Interface mutations in a minibinder against an Aliivibrio DUF2787 protein

The target is a DUF2787 family protein from Aliivibrio, or possibly one domain of it. Its site combines a helical face, adjacent strands and a loop.

Target sequence: MKIFAHSHPQVKLPVVATEFISDAITKIKETQSINTGEYVVFNYRDKNYSADNGGFHPVEIAVQMSKDENDECTALLAYVTSFCFDGSNHYPELIKCCDYDFENGYSTHTLLGGVFTQTDKVGTKEANENFEIFFKNFVEYVGIGALMLDGVSC

Starting binder, 63 residues: MSKEEAIRKFDKIAKRFLEDLEAGKYPDPEAQMAMLIIIQRGDLTEEEKEELKERLDKLMELR

Here is the predicted structure of the unmutated complex.
Amino acid sequence: MKIFAHSHPQVKLPVVATEFISDAITKIKETQSINTGEYVVFNYRDKNYSADNGGFHPVEIAVQMSKDENDECTALLAYVTSFCFDGSNHYPELIKCCDYDFENGYSTHTLLGGVFTQTDKVGTKEANENFEIFFKNFVEYVGIGALMLDGVSC
Amino acid sequence: MSKEEAIRKFDKIAKRFLEDLEAGKYPDPEAQMAMLIIIQRGDLTEEEKEELKERLDKLMELR
Repeated sequence: MKIFAHSHPQVKLPVVATEFISDAITKIKETQSINTGEYVVFNYRDKNYSADNGGFHPVEIAVQMSKDENDECTALLAYVTSFCFDGSNHYPELIKCCDYDFENGYSTHTLLGGVFTQTDKVGTKEANENFEIFFKNFVEYVGIGALMLDGVSC
Repeated sequence: MSKEEAIRKFDKIAKRFLEDLEAGKYPDPEAQMAMLIIIQRGDLTEEEKEELKERLDKLMELR
């Protein structure tokens, strides 16, 4: 299945992302009927991740189902987002930390521990580099069982 | 961010990364992205950025 950046056809997605997402969609279609135009959201998490223990950050991947000019099934990658606890001891809550939002055209990094928030437009050299590194690591974390698919919403 | 501040922040994260590895702990998964963003935001020449990226790559090979 071909995977494209949502709303940004000039952006080339790395092969590590297109292969992983294509495989994930193929597996979910074995058990679910998914219509053109629907959003599919994959949630990956580390069951041991908590504000107290740390661990691997939850990741959400959202695609919109589509078709190409030959009426073949495709998907538009809307966003890839990781979440982390904000460092609050009283009321820790998950916030977005890495957010590659292709649908809206921005990638944002909010890094805790004294680093800062950085926002870039998708498709810049740095935004593409950051996304590829993030996704390579994400695939590795899934491969070693640190992150597991926890849910899919359609 | 000034060159000096970028190098200090990079070195602090890299040191903790190595300390965690030597202790048999899995390093902070955010560390690689944090170091990369520091390189991108630092007031660094392209040569200086490449040097820090090479250091970052070598750290990741130890993981």

The binder's second helix lies across the site, from target Phe56 and His57 past His109 and Ile133 to Gln118 and Glu126. All structures and outcomes here are computed, and no affinity is measured. Each candidate carries mutations in the binder and is compared with the incumbent, the best design so far. Only improvements are carried forward.

With Glu30Ile in the second helix and Arg63Ala at the C-terminus, predicted binding falls far below the incumbent's. Glu30 had packed against target His57 and Leu111, and Arg63 had hydrogen-bonded to target Asn137. The candidate cannot be placed reliably on the target, and neither mutation can be blamed alone.

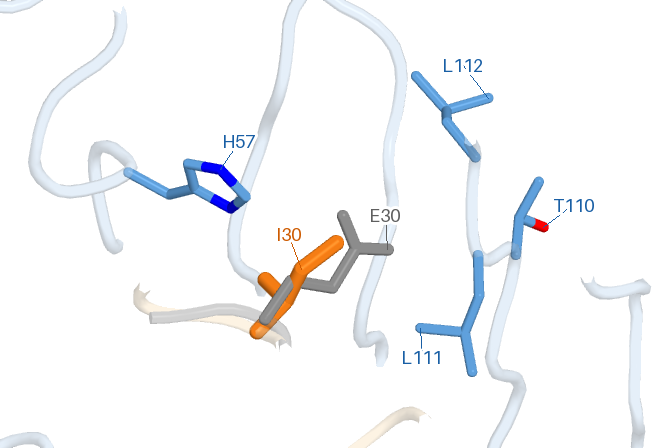
Glu30Ile, overlaid on the earlier pose near target His57 and Leu111, with the old side chain gray, the new one orange and target residues blue. Only one of the repeated predictions is pictured each time, with dashes for its possible hydrogen bonds; the description keeps to bonds found in a majority of the models.

Following Gln32Met in the second helix, the modelled complex is less stable. Glutamine rests on target Ile133 and hydrogen-bonds to Asn137, whereas methionine only leans against Asn137. Losing the amide probably outweighs new contacts from binder Tyr26 and Arg63.

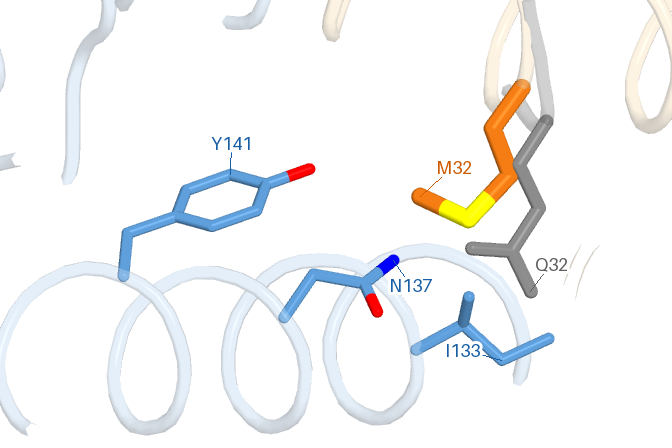
Gln32Met beside target Ile133, Asn137 and Tyr141.

Together, Ile13Tyr in the first helix and Pro29Thr in the following loop decrease predicted affinity. Tyr13 gains a contact with target Leu112, but Thr29 trades proline's packing against target Phe56 and Tyr141 for Phe134. Proline may suit that aromatic pair better, although the mutations are not separated.

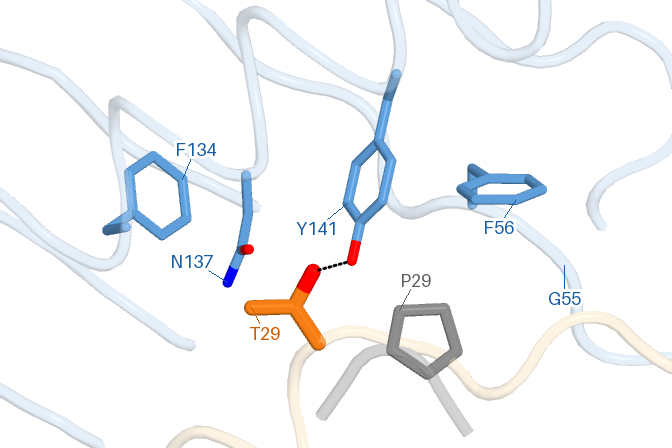
Pro29Thr near target Phe56, Phe134 and Tyr141.

Predicted binding by the Met33Leu variant, altered in the second helix, surpasses the incumbent's, and it takes over. Leucine keeps target His109 and Asn130 but gives up Ile133 and Phe134, while binder Leu36 and Gln40 now reach target Glu129. The shorter, less flexible side chain may let the helix settle better.

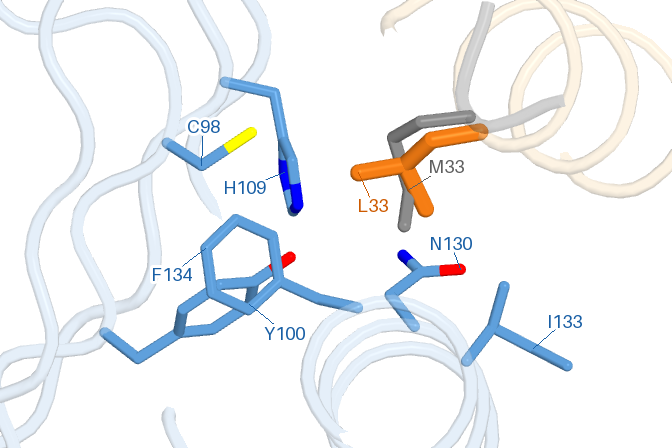
Met33Leu among target His109, Asn130, Ile133 and Phe134.

Following Ala34Tyr and Leu36Met on the same helix, the computed complex is more stable, and both are retained. Tyr34 packs against target Leu111, which alanine only grazed. Met36 keeps target Ile133 but leaves Glu129, and binder Leu33 regains Ile133. Better coverage of nonpolar surface is a plausible cause, with the credit undivided.

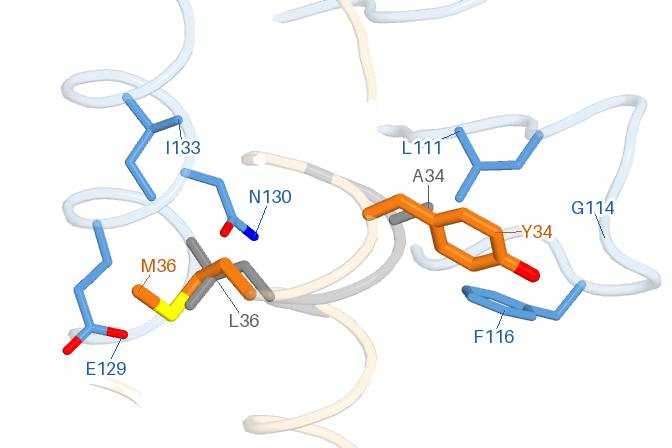
Ala34Tyr and Leu36Met with target Leu111, Glu129 and Ile133.

Leu33His with Arg41Lys, farther along that helix, sharply decreases predicted affinity. His33 hydrogen-bonds to target Tyr100 and His109 but loses Asn130 and Ile133. Lys41 exchanges target Phe116 for salt bridges with Asp120 and Glu126. The added polar bonds may fail to repay the cost of burying histidine in place of leucine.

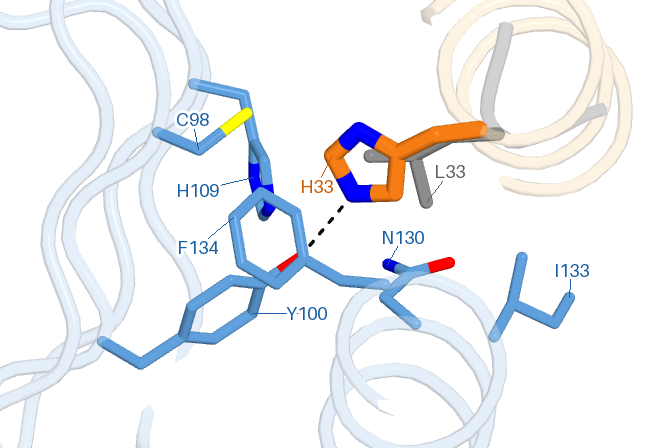
Leu33His among target Cys98, Tyr100, His109 and Ile133.

Predicted binding by the Gln40Asn variant trails the incumbent's. From the second helix, glutamine hydrogen-bonds to target Gln118, Glu129, Asn130 and the Glu126 backbone. Asparagine keeps the bonds to Glu129 and Asn130 but appears too short to complete the network.

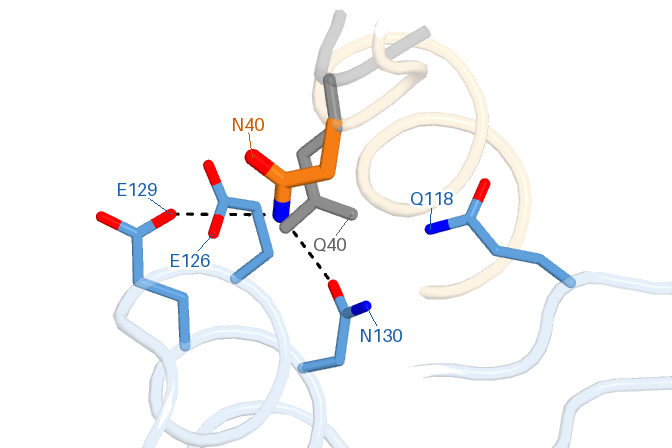
Gln40Asn with target Gln118, Glu126, Glu129 and Asn130.

Following Arg63Gln, the modelled complex is less stable. The terminal arginine hydrogen-bonds to target Asn137 and forms a salt bridge with Glu140. Glutamine makes no lasting contact, suggesting that length and positive charge matter here.

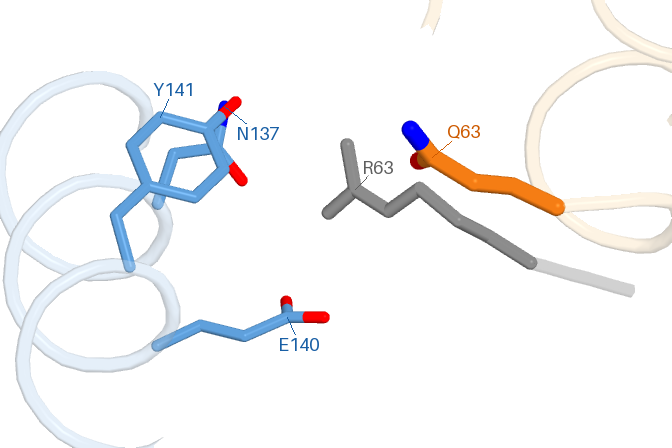
Arg63Gln near target Asn137, Glu140 and Tyr141.

Combining Lys53Val in the third helix with Arg63Ala greatly decreases predicted affinity. Lys53 had paired with target Glu129, despite the nearby like charge of target Lys125. Neither replacement holds onto the target, so the salt bridges to Glu129 and Glu140 disappear together, which probably explains the drop.

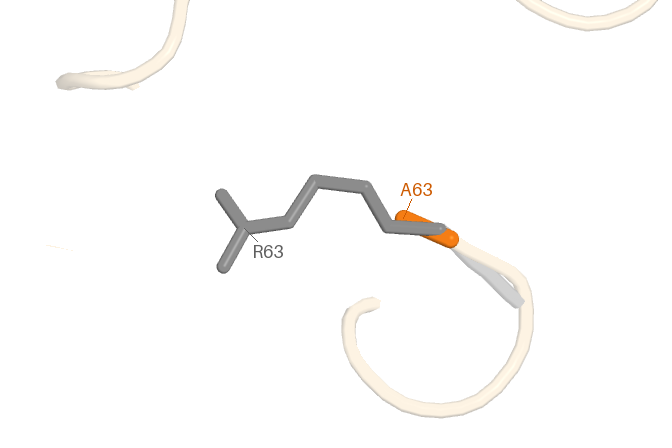
Arg63Ala, with the old binder overlaid on the new pose and no target residue close enough to draw.

With Tyr34Leu and the third-helix mutation Glu46Asp, predicted binding resembles the incumbent's, and neither is kept. Leu34 extends the packing from target Leu111 to Leu112 and Phe116, while the shorter Asp46 loses a salt bridge to target Lys125. The effects may cancel, or both may be small.

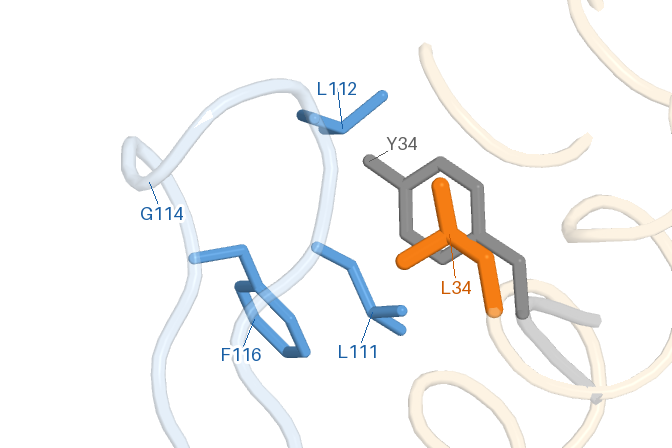
Tyr34Leu beside target Leu111, Leu112 and Phe116.

Following Leu33Arg, the computed complex is less stable. Arginine abandons target His109, Asn130 and Ile133 to hydrogen-bond with His57 and the Gly55 backbone, and the binder shifts position. The long, charged side chain seems unable to use leucine's pocket.

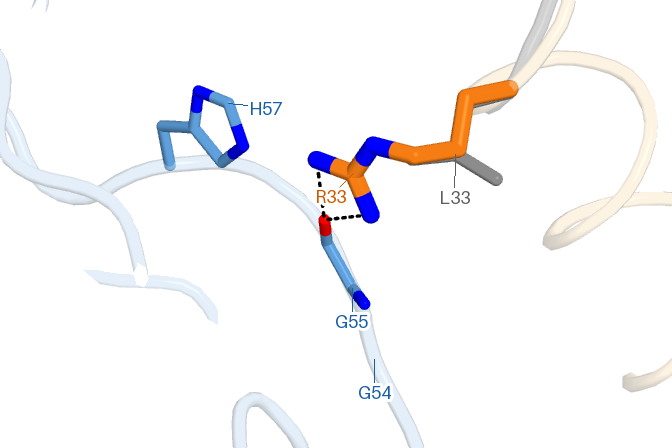
Leu33Arg near target Gly55 and His57, with the old binder overlaid on the new pose.

Within the binder, Arg41Trp leaves predicted affinity about unchanged and is not adopted. Arginine lies against target Phe116 and Gln118, whereas tryptophan packs against and hydrogen-bonds to Gln118 alone. Positive charge appears dispensable here.

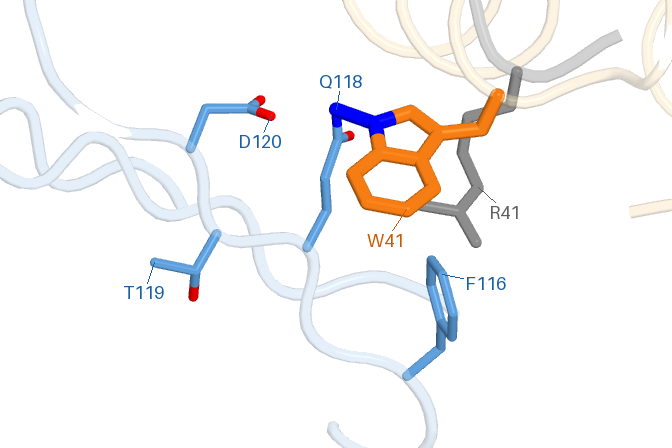
Arg41Trp near target Phe116, Gln118 and Asp120.

Predicted binding by the Lys53Tyr variant trails the incumbent's by a wide margin. Tyrosine makes no persistent target contact, and binder Gln40 also loses its bonds to target Glu129 and the Glu126 backbone. Lysine's attraction to Glu129 evidently outweighs any repulsion from target Lys125 and may support the neighboring network.

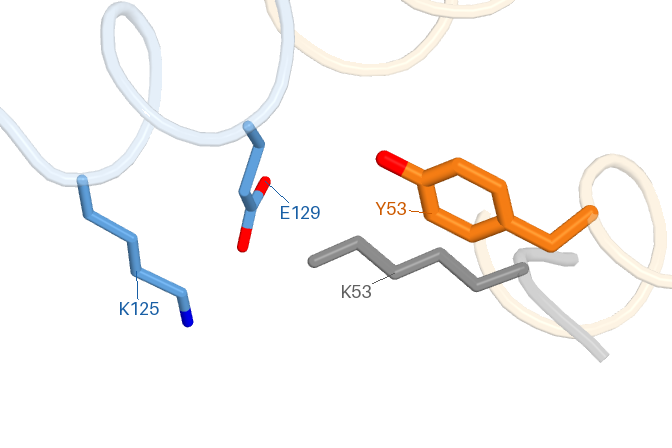
Lys53Tyr near target Lys125 and Glu129.

Following the reversion Leu33Met, the modelled complex is less stable. Methionine keeps leucine's partners and adds target Phe134, but binder Pro29 and Glu30 lose hydrogen bonds to target Tyr141 and His57. As in the earlier comparison, methionine touches more yet fares worse, perhaps by disturbing the helix's seating.

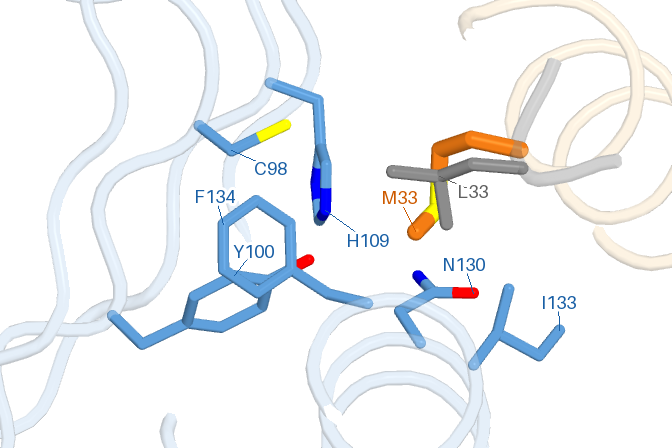
Leu33Met among target His109, Asn130, Ile133 and Phe134.

Together, Arg41Phe and Glu46Gln decrease predicted affinity. Phe41 keeps target Gln118 but leaves Phe116 for the acidic Asp120 and Glu126. Neutral Gln46 loses the salt bridge to target Lys125, and binder Lys53 loses its own to target Glu129. Weakened charge pairing is a likely contributor, though neither mutation is isolated.

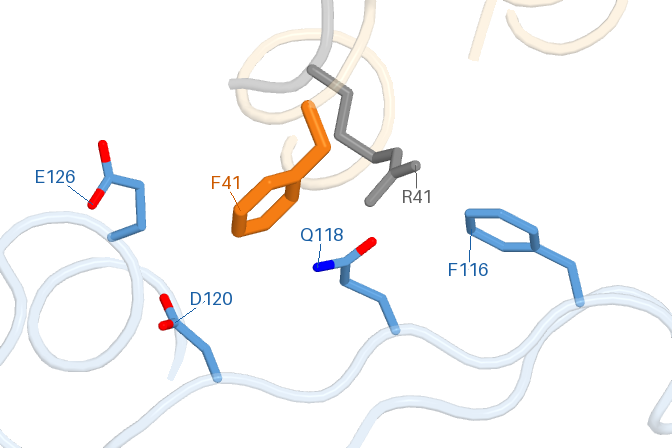
Arg41Phe near target Gln118, Asp120 and Glu126.

Predicted binding by the Tyr34Met variant surpasses the incumbent's, and the mutation is retained. Both residues pack against target Leu111, so the contacts do not explain the gain. A flexible nonpolar chain may simply fit that surface better than a ring.

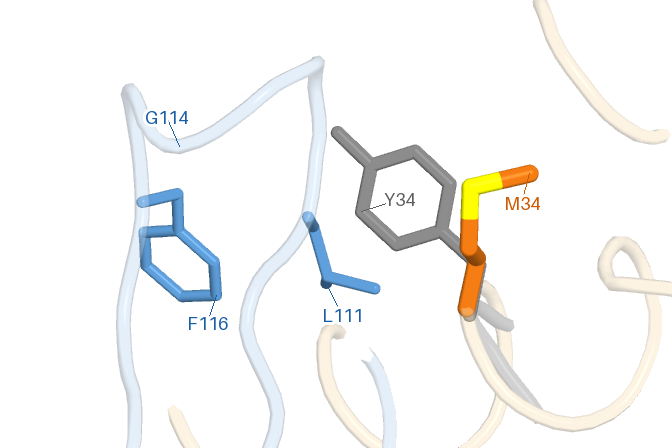
Tyr34Met beside target Leu111 and Phe116.

Following Arg41Val, the computed complex is about equally stable, and the incumbent stands. Arginine now touches only target Gln118, as does valine. Together with the tryptophan result, this suggests a position tolerant of both size and loss of charge.

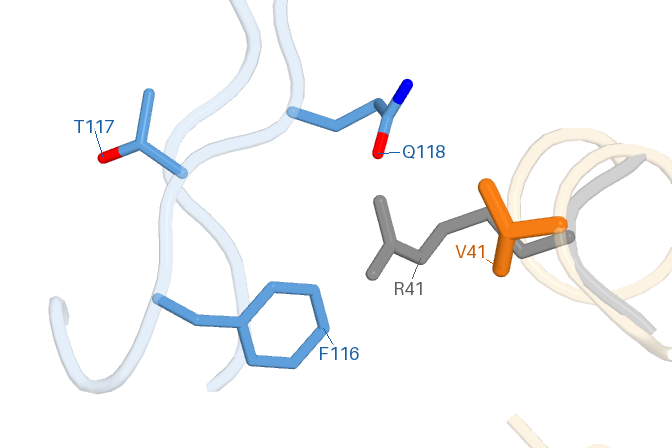
Arg41Val near target Phe116 and Gln118.

Tyr26His, in the loop before the second helix, combined with Gln40Ser greatly decreases predicted affinity. His26 still packs against target Phe56 and Tyr141 but loses tyrosine's hydrogen bond to Glu140. Ser40 holds none of glutamine's contacts, and binder Lys53 parts from target Glu129. The asparagine result suggests that shortening residue 40 contributes, but the shares are unknown.

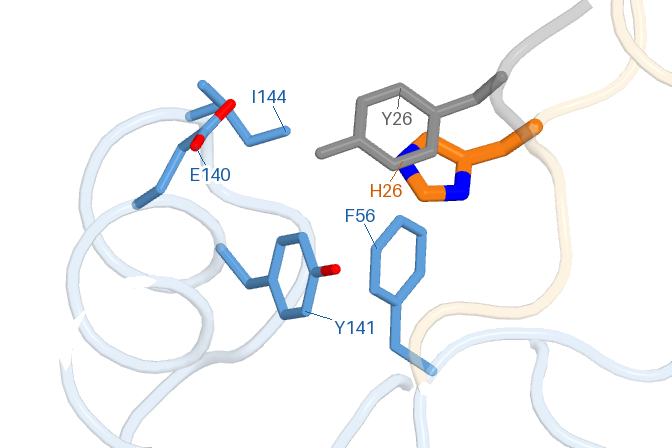
Tyr26His with target Phe56, Glu140 and Tyr141.

The best design overall differs from the start by Met33Leu, Ala34Met and Leu36Met. Its interface is modelled with confidence, and its predicted binding is far better than the starting design's.

Final binder: MSKEEAIRKFDKIAKRFLEDLEAGKYPDPEAQLMMMIIIQRGDLTEEEKEELKERLDKLMELR

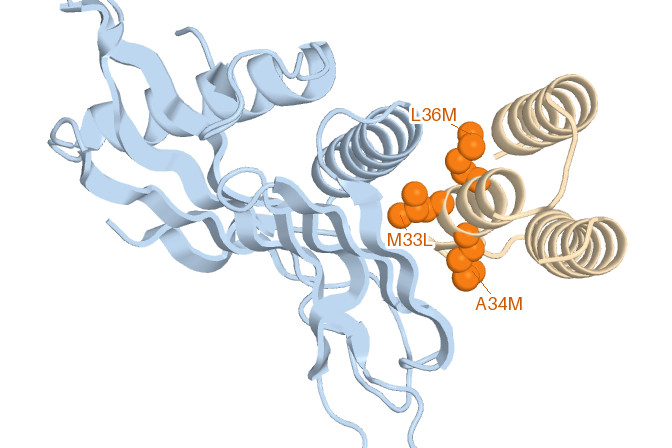
The final complex, with the target pale blue, the binder pale orange and side chains that differ from the start as orange spheres.

The predictions favor a nonpolar center on the binder's second helix: leucine at 33 against target His109, Asn130 and Ile133, and methionine at 34 against Leu111. Methionine at 36 covers target Ile133, although it is never tested alone. Binder Tyr26 and Pro29 meet target Phe56 and Tyr141, and the designs that replace them, always alongside another mutation, fare worse.

Around this center, the predictions favor polar side chains with sufficient reach: glutamine at 32 for target Asn137, glutamine at 40 for Glu126, Glu129 and Asn130, lysine at 53 for Glu129, and arginine at 63 for Asn137 and Glu140. Position 41 accepts arginine, tryptophan or valine. The changes to avoid are methionine, arginine and probably histidine at 33, loss of the amide at 32, shortening at 40, and removal of the positive charge at 53 or 63.